Nanobody mutations against molybdopterin synthase sulfur carrier subunit

The target is a bacterial molybdopterin synthase sulfur carrier subunit.

Target sequence: MDKTVHLQYFAILREQRGADRETLTTQAATLRDLYDALAREHGFTLTAAQVRPAVNEAVADWDRAIEDGDRIVFLPPVAGG

Starting nanobody, numbered sequentially and not by an antibody scheme: EVQLVESGGGLVQAGGSLRLSCAASGFTFGIILETWYRQAPGKEREWVAAIDFEGDTYYADSVKGRFTISRDNSKNTVYLQMNSLKPEDTAVYYCNVVVQDRNNDYEFYWGQGTQVTVSS

Predicted structure:
């Protein structure tokens, strides 16, 4: 089932994606499936284990189901933190 | 514990400028991302601008070229310079920070908001 999601990219993910935001339709079932697909498509060097997803301004699990209209951010780690 | 205090809101005529401040205190962790949101009466909260831990800035299309987000790390304060204000910019503006703690857990903190009113 296709879902429309709103993505925002920061730091190295913004550089690798080549854009800071996008709206796209996806058939991915979970945040992990979406991230893995985006990583393959755009060459993200950070793995899902290094990144924390957030949806609608709250931290989410990688196994969370994607819902239509989700605002999704992938949070890269901060050095020294 | 992290506390956020927004200031700088007020009443301004269209075409005018305001500078919002978000002062953060009480943190012992790394700040990942600092974001301004706004919410007008009867509308959903809208993302406006962000600055990440590397200093890169991000803007909604509706504010590009008019708003500038910046950070002063010595004061732990983020600013939103709002120029060429329009009546449609009227909203309560909220500061949000994402913090990564020493256990690699992430937390979102919100300020209480500051009102911006742009009269025509």
């Amino acid at each position: 089932m296709d879902k429309t999601v709103h993505l925002q990219y920061f730091a190295i993910l913004r550089e690798q994606r080549g854009a800071d935001r996008e709206t796209l339709t996806t058939q991915a079932a979970t945040l992990r499936d979406l991230y893995d697909a985006l990583a393959r498509e755009h060459g993200f060097t950070l793995t899902a284990a290094q990144v924390r997803p957030a949806v609608n301004e709250a931290v989410a699990d990688w196994d969370r189901a994607i819902e239509d209209g989700d605002r999704i951010v992938f949070l890269p780690p901060v050095a020294g933190g | 514990e992290v506390q956020l205090v927004e200031s700088g809101g007020g009443l301004v005529q269209a075409g005018g400028s305001l500078r919002l401040s978000c002062a953060a205190s009480g943190f012992t962790f790394g700040i990942i991302l600092e974001t301004w949101y706004r919410q007008a009466p009867g509308k959903e909260r809208e993302w406006v601008a962000a600055i990440d831990f590397e200093g890169d800035t991000y803007y909604a299309d509706s504010v590009k070229g008019r708003f500038t987000i910046s950070r002063d790390n010595s004061k732990n304060t983020v600013y939103l310079q709002m120029n060429s204000l329009k009546p449609e910019d009227t909203a309560v503006y909220y500061c949000n920070v994402v913090v990564q703690d020493r256990n690699n857990d992430y937390e979102f903190y919100w300020g209480q908001g500051t009102q911006v009113t742009v009269s025509s």

All structures and effects described here come from computational assessment of the interface, not from experiments.

The first mutant pairs F53S in CDR2 with V98G in CDR3 and is predicted to bind more weakly than the starting nanobody. Binder F53 rests against target A11 and V78, and binder V98 against target L75. Serine and glycine remove most of that nonpolar surface, which may be why the mutant cannot be placed reliably on the target. The starting sequence remains the working design.

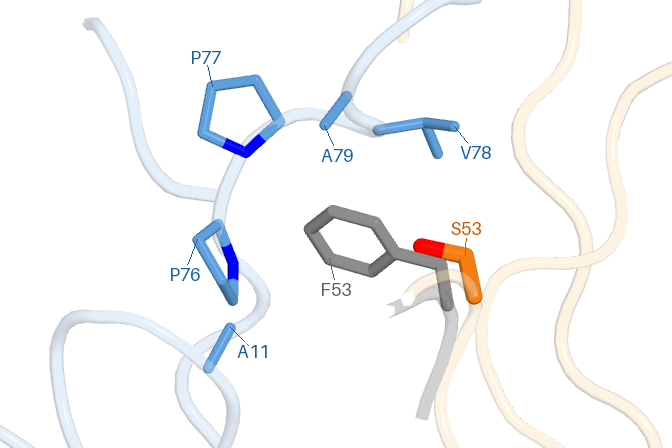
F53S near target A11, P76, P77, V78 and A79, with the old side chain in gray, the new one in orange and target residues in blue. The close-ups each come from a single predicted structure, whose polar contacts are dashed; some don't hold up in repeat predictions, and the text doesn't count them.

With A50V, T57R and Y58F together in CDR2, the nanobody is predicted to bind far more weakly. Binder A50 and T57 only graze target F10 and R14, respectively, whereas Y58 lies against target F10, R14 and D20 and hydrogen bonds to the A11 backbone. Losing the tyrosine hydroxyl is a plausible cause, but the mutant has no dependable modelled pose and the two larger neighbours could also interfere. None of these mutations is kept.

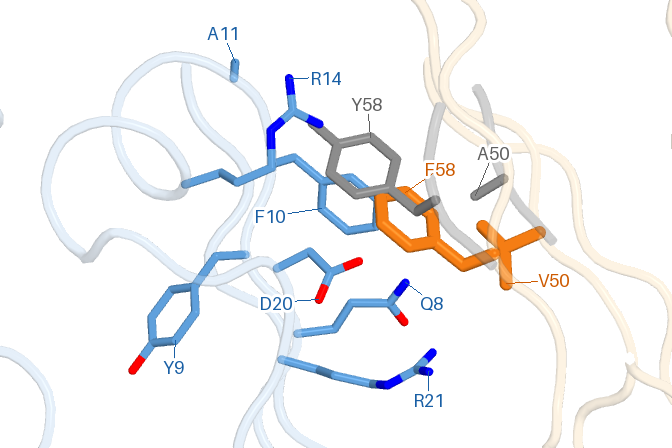
Y58F and A50V beside target F10, A11, R14 and D20.

R102H, in CDR3, leaves predicted binding about the same. Neither arginine nor histidine makes a lasting contact with the target, so the charge and length of this side chain seem to matter little. The working design keeps R102.

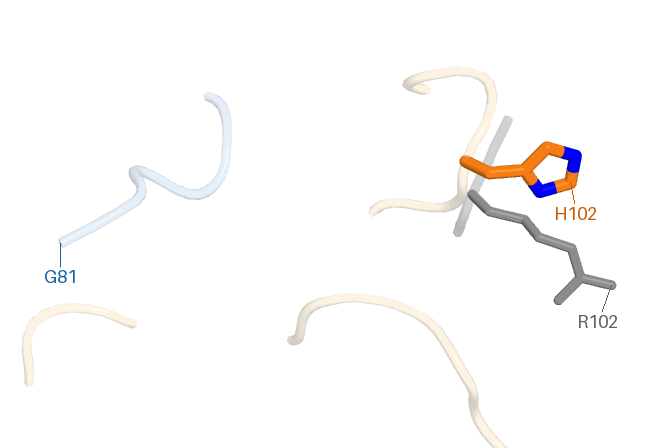
R102H shown with target G81.

A mutant combining I32F in CDR1 with V98I and F108Y in CDR3 is predicted to bind more tightly. Where I32 reaches only target V78, F32 spans target F10, L75, P76 and V78, a nonpolar patch well suited to an aromatic ring. Binder I98 still meets target L75, Y108 keeps the contacts with target A54, E57, A58 and V59, and binder Q100 now also leans on target V78. The wider reach of F32 is the most visible difference, though no mutant separates its contribution from the others. All three mutations enter the working design.

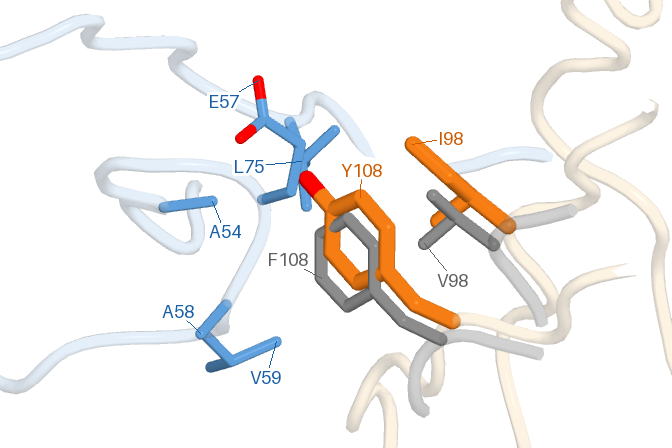
F108Y and V98I against target A54, E57, A58, V59 and L75.

The CDR2 pair D52Q and Y58W is predicted to bind much more weakly than this new working design and is dropped. Binder D52 has only a marginal contact with target A11, while Y58 both covers target F10, R14 and D20 and bonds to the A11 backbone. Tryptophan is bulkier and lacks the hydroxyl, so it may not fit the same site. The mutant has no trustworthy pose in which to check this, and Q52 may share the blame.

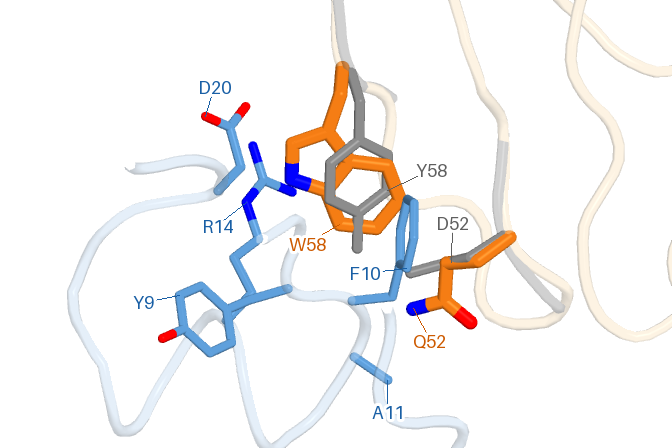
Y58W and D52Q laid onto the working design's pose, near target F10, A11, R14 and D20.

Carrying N103S and Y108W in CDR3, the next mutant is predicted to bind more weakly. Binder position 103 has no stable target contact with either side chain. W108 still touches target A54, E57 and V59 but trades A58 for L75, which suggests that the larger ring sits differently and less favorably on this surface. N103 and Y108 stay.

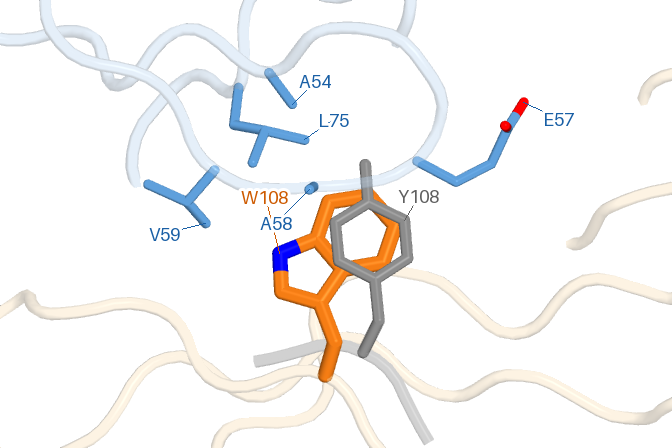
Y108W among target A54, E57, A58, V59 and L75.

Two prolines, G30P in CDR1 and D101P in CDR3, give a mutant that is predicted to bind more tightly. The contacts do not explain the gain: binder position 30 just brushes target V78 before and after, and position 101 has no steady partner in either form. Proline restricts the backbone, so one or both mutations may help hold the loops in a shape suited to the target. Both are carried forward.

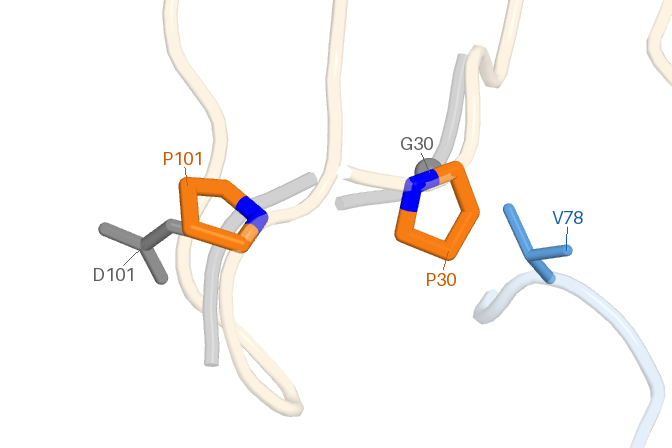
G30P and D101P shown with target V78.

On that background, the CDR3 mutant V99A is predicted to bind more tightly again, and it becomes the working design. Neither valine nor alanine engages the target consistently, so the effect appears indirect. The residue lies between binder I98 and Q100, which both meet the target, and a smaller side chain might let this stretch settle more comfortably.

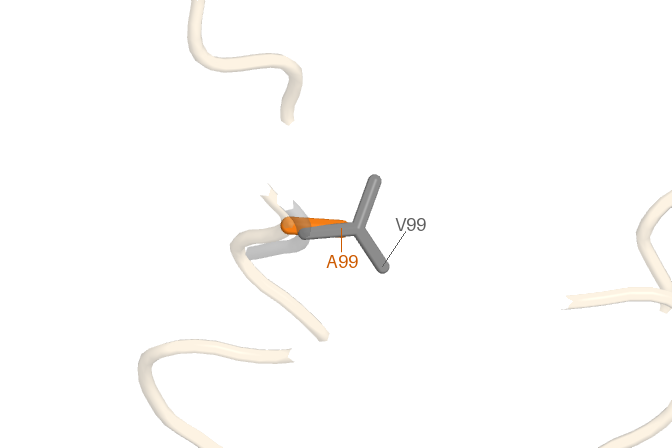
V99A in the binder, with no target residue close enough to be drawn.

T57R and Y58F in CDR2, joined by Y108D in CDR3, are predicted to make the nanobody bind far more weakly. No reliable pose emerges, so only the old contacts offer clues. T57 merely skims target R14, but Y58F removes the hydroxyl that can bond to the target A11 backbone. Y108D replaces a ring lying across target A54, E57, A58 and V59 with a short acid. Both new charges could also be repelled, binder R57 by target R14 and binder D108 by target E57. The working design is unchanged.

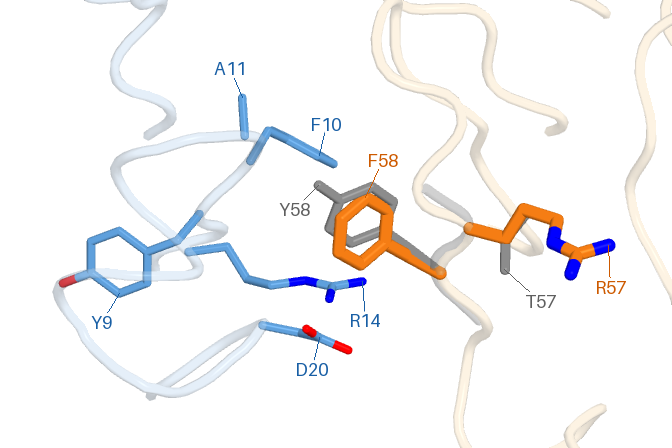
Y58F and T57R laid onto the working design's pose, beside target F10, A11, R14 and D20.

The mutant with I31M in CDR1 and F53Y and Y58F in CDR2 is predicted to bind much more weakly and is set aside. M31 loses a faint contact with target V78, while Y53 meets target A11 and V78 as F53 does. F58 stays against target F10, R14 and D20 but no longer hydrogen bonds to the A11 backbone. Elsewhere, binder R45 gains a salt bridge to target E57, and binder D56 is no longer close to the like-charged target E15, yet these changes do not make up the loss. The missing hydrogen bond is a likely contributor, although Y58F is not tested alone.

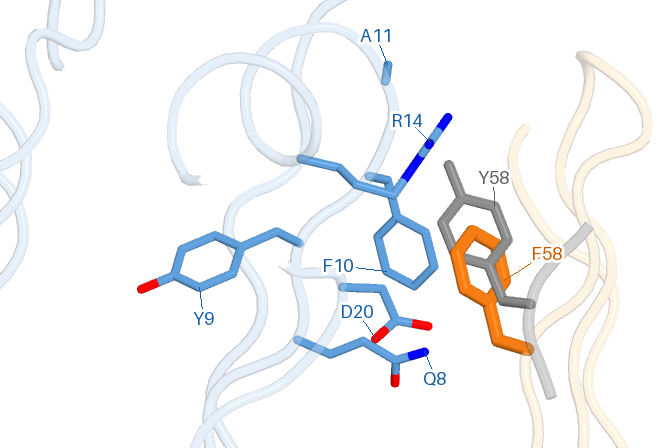
Y58F next to target F10, A11, R14 and D20.

With the single CDR3 mutation Q100F, the nanobody is predicted to bind far more weakly. Q100 hydrogen bonds to the backbone of target V78, whereas the phenylalanine ring has no polar group and finds no steady contact of its own. Binder P30 also loses its contact with target V78. New contacts from binder W47 to target R21 and from binder D105 to target R52, the latter a salt bridge, do not compensate. The glutamine amide seems to help anchor CDR3, and it is retained.

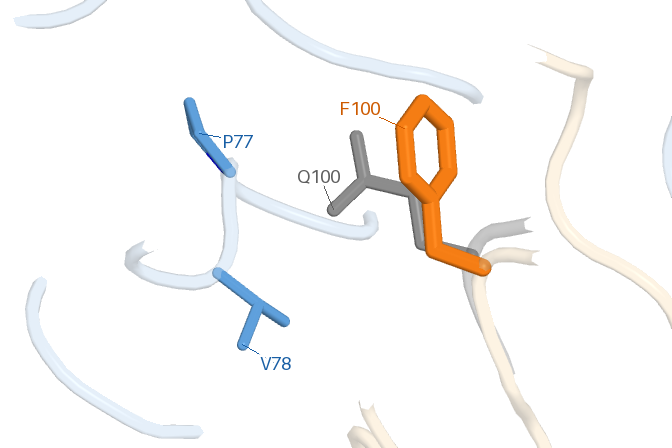
Q100F beside target P77 and V78.

Y106D, also alone in CDR3, gives a mutant predicted to bind much more weakly. In the working design, Y106 lies against target R52 and L75 and hydrogen bonds to the P76 backbone. Aspartate might seem a natural partner for the arginine, but it is probably too short and polar to cover the leucine or reach that backbone. The mutant finds no convincing pose and is discarded.

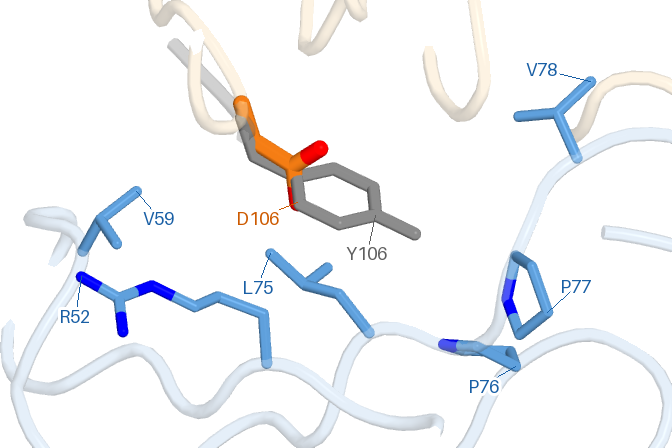
Y106D laid onto the working design's pose, near target R52, L75 and P76.

The CDR1 double mutant F32W and L33M is predicted to bind far more weakly, which its contacts do not readily explain. W32 keeps target F10, L75, P76 and V78 and even adds a hydrogen bond to the P76 backbone, while M33 still touches target F10. Binder P30 loses target V78, and one like-charge pairing (binder E54 with target E15) gives way to another (binder K64 with target R21). The larger ring or the more flexible methionine may disturb the fit. F32 and L33 remain.

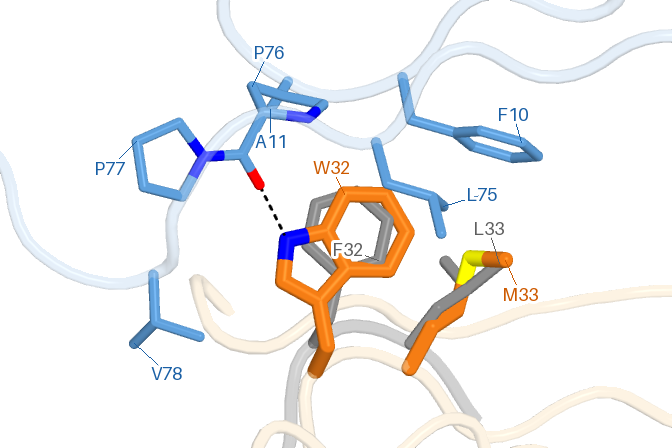
F32W and L33M against target F10, L75, P76 and V78.

When D52Y and T57L in CDR2 accompany Y106P in CDR3, the nanobody is predicted to bind much more weakly. The first two mutations add bulk where the binder only lightly touches target A11 and R14. Proline removes the ring that meets target R52 and L75, along with the hydroxyl that can bond to target P76, and may also bend the loop. Without a reliable pose these effects remain conjecture, and none of the mutations is adopted.

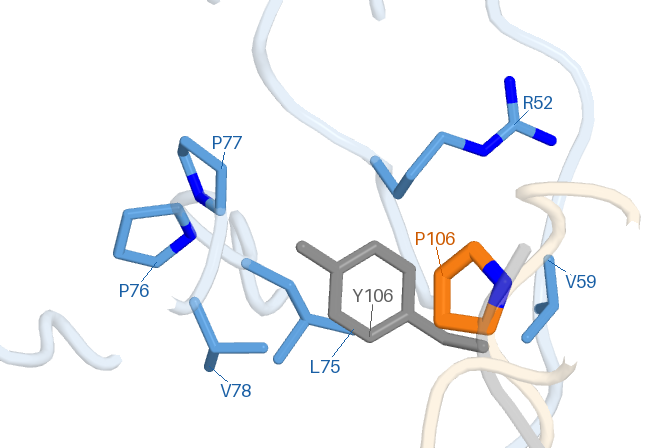
Y106P shown with target R52, V59, L75 and P76.

Two aromatic exchanges, F53W in CDR2 and Y106F in CDR3, yield a mutant predicted to bind far more weakly. W53 keeps target A11 and V78 and adds P77. F106 preserves the contacts with target R52 and L75 but loses the hydrogen bond to the P76 backbone. This points to the tyrosine hydroxyl, though the bulk of W53 could also be costly. The working design keeps F53 and Y106.

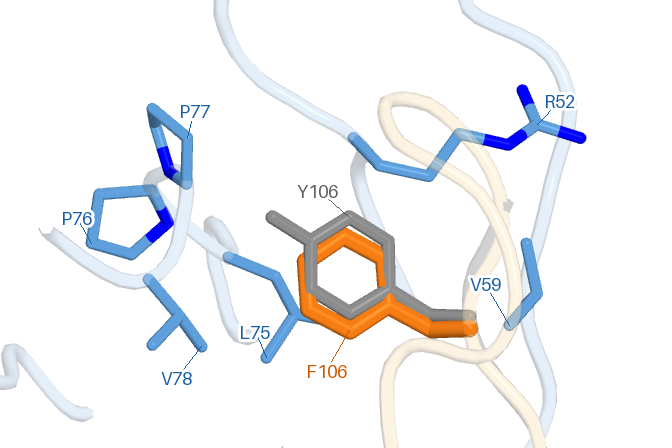
Y106F beside target R52, L75 and P76.

The CDR3 mutant Y108N is predicted to bind much more weakly and is not taken forward. Asparagine makes a hydrogen bond to the backbone of target E57 but gives up the ring's packing across target A54, E57, A58 and V59. Since this is the only mutation, broad coverage here appears to be worth more than the new polar contact.

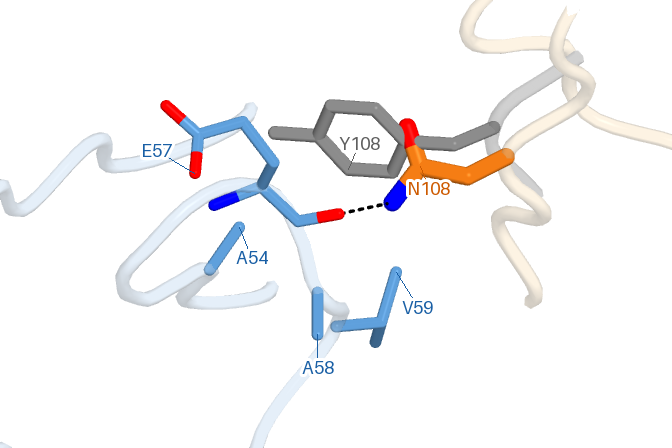
Y108N near target A54, E57, A58 and V59.

Combining F53Y and Y59H in CDR2 with Y106N in CDR3 gives a nanobody predicted to bind far more weakly, with no well-defined pose. In the working design, F53 meets target A11 and V78, and Y59 bonds to target R21 through its own backbone, which histidine could in principle still do. Y106N is the likeliest cause, as asparagine can hardly span target R52, L75 and P76, but its effect is not isolated. These mutations are left out.

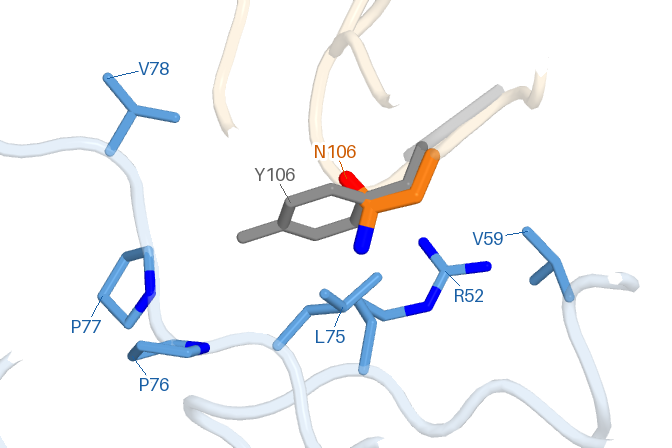
Y106N among target R52, V59, L75 and P76.

The best design overall carries G30P, I32F, V98I, V99A, D101P and F108Y. It is predicted to bind far more tightly than the starting nanobody, with moderate confidence in the modelled interface.

Final sequence: EVQLVESGGGLVQAGGSLRLSCAASGFTFPIFLETWYRQAPGKEREWVAAIDFEGDTYYADSVKGRFTISRDNSKNTVYLQMNSLKPEDTAVYYCNVIAQPRNNDYEYYWGQGTQVTVSS

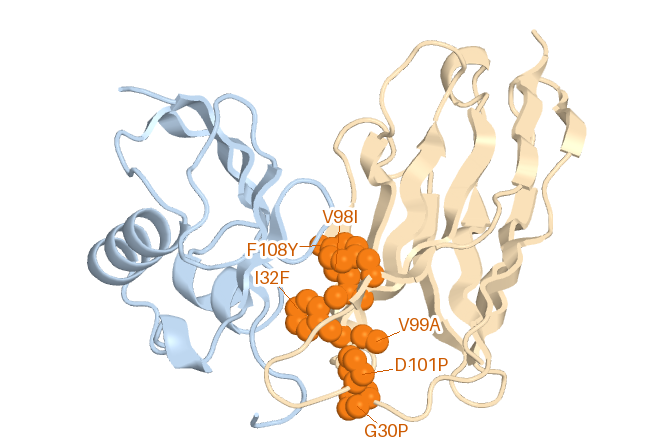
The whole final complex, with the target in pale blue, the binder in pale orange and side chains that differ from the start as orange spheres.

Against this target, the predictions favor nonpolar cover for target F10, A11, L75, P76 and V78, supplied by phenylalanines at binder positions 32 and 53 and by aliphatic L33 and I98. They also favor a tyrosine-sized ring at binder 108, lying across target A54, E57, A58 and V59. Hydrogen bonds to the target backbone appear important too: binder Y58 to A11, Q100 to V78 and Y106 to P76. Around these, binder Y37 and W110 meet target E57, and binder D61 forms a salt bridge with target R21, although no mutant tests those positions. Prolines at binder 30 and 101, taken together, and alanine at 99 are favored as well, perhaps through loop shape.

The predictions argue against replacing binder Q100 with phenylalanine or shrinking the rings at 106 and 108 to short polar side chains. Every mutant that loses Y58 or Y106, or that places tryptophan at 32, 53, 58 or 108, is also predicted to bind more weakly, though most carry other mutations too. The favored binder keeps its bonds to the target backbone and covers the nonpolar surface with rings no larger than phenylalanine or tyrosine at those positions.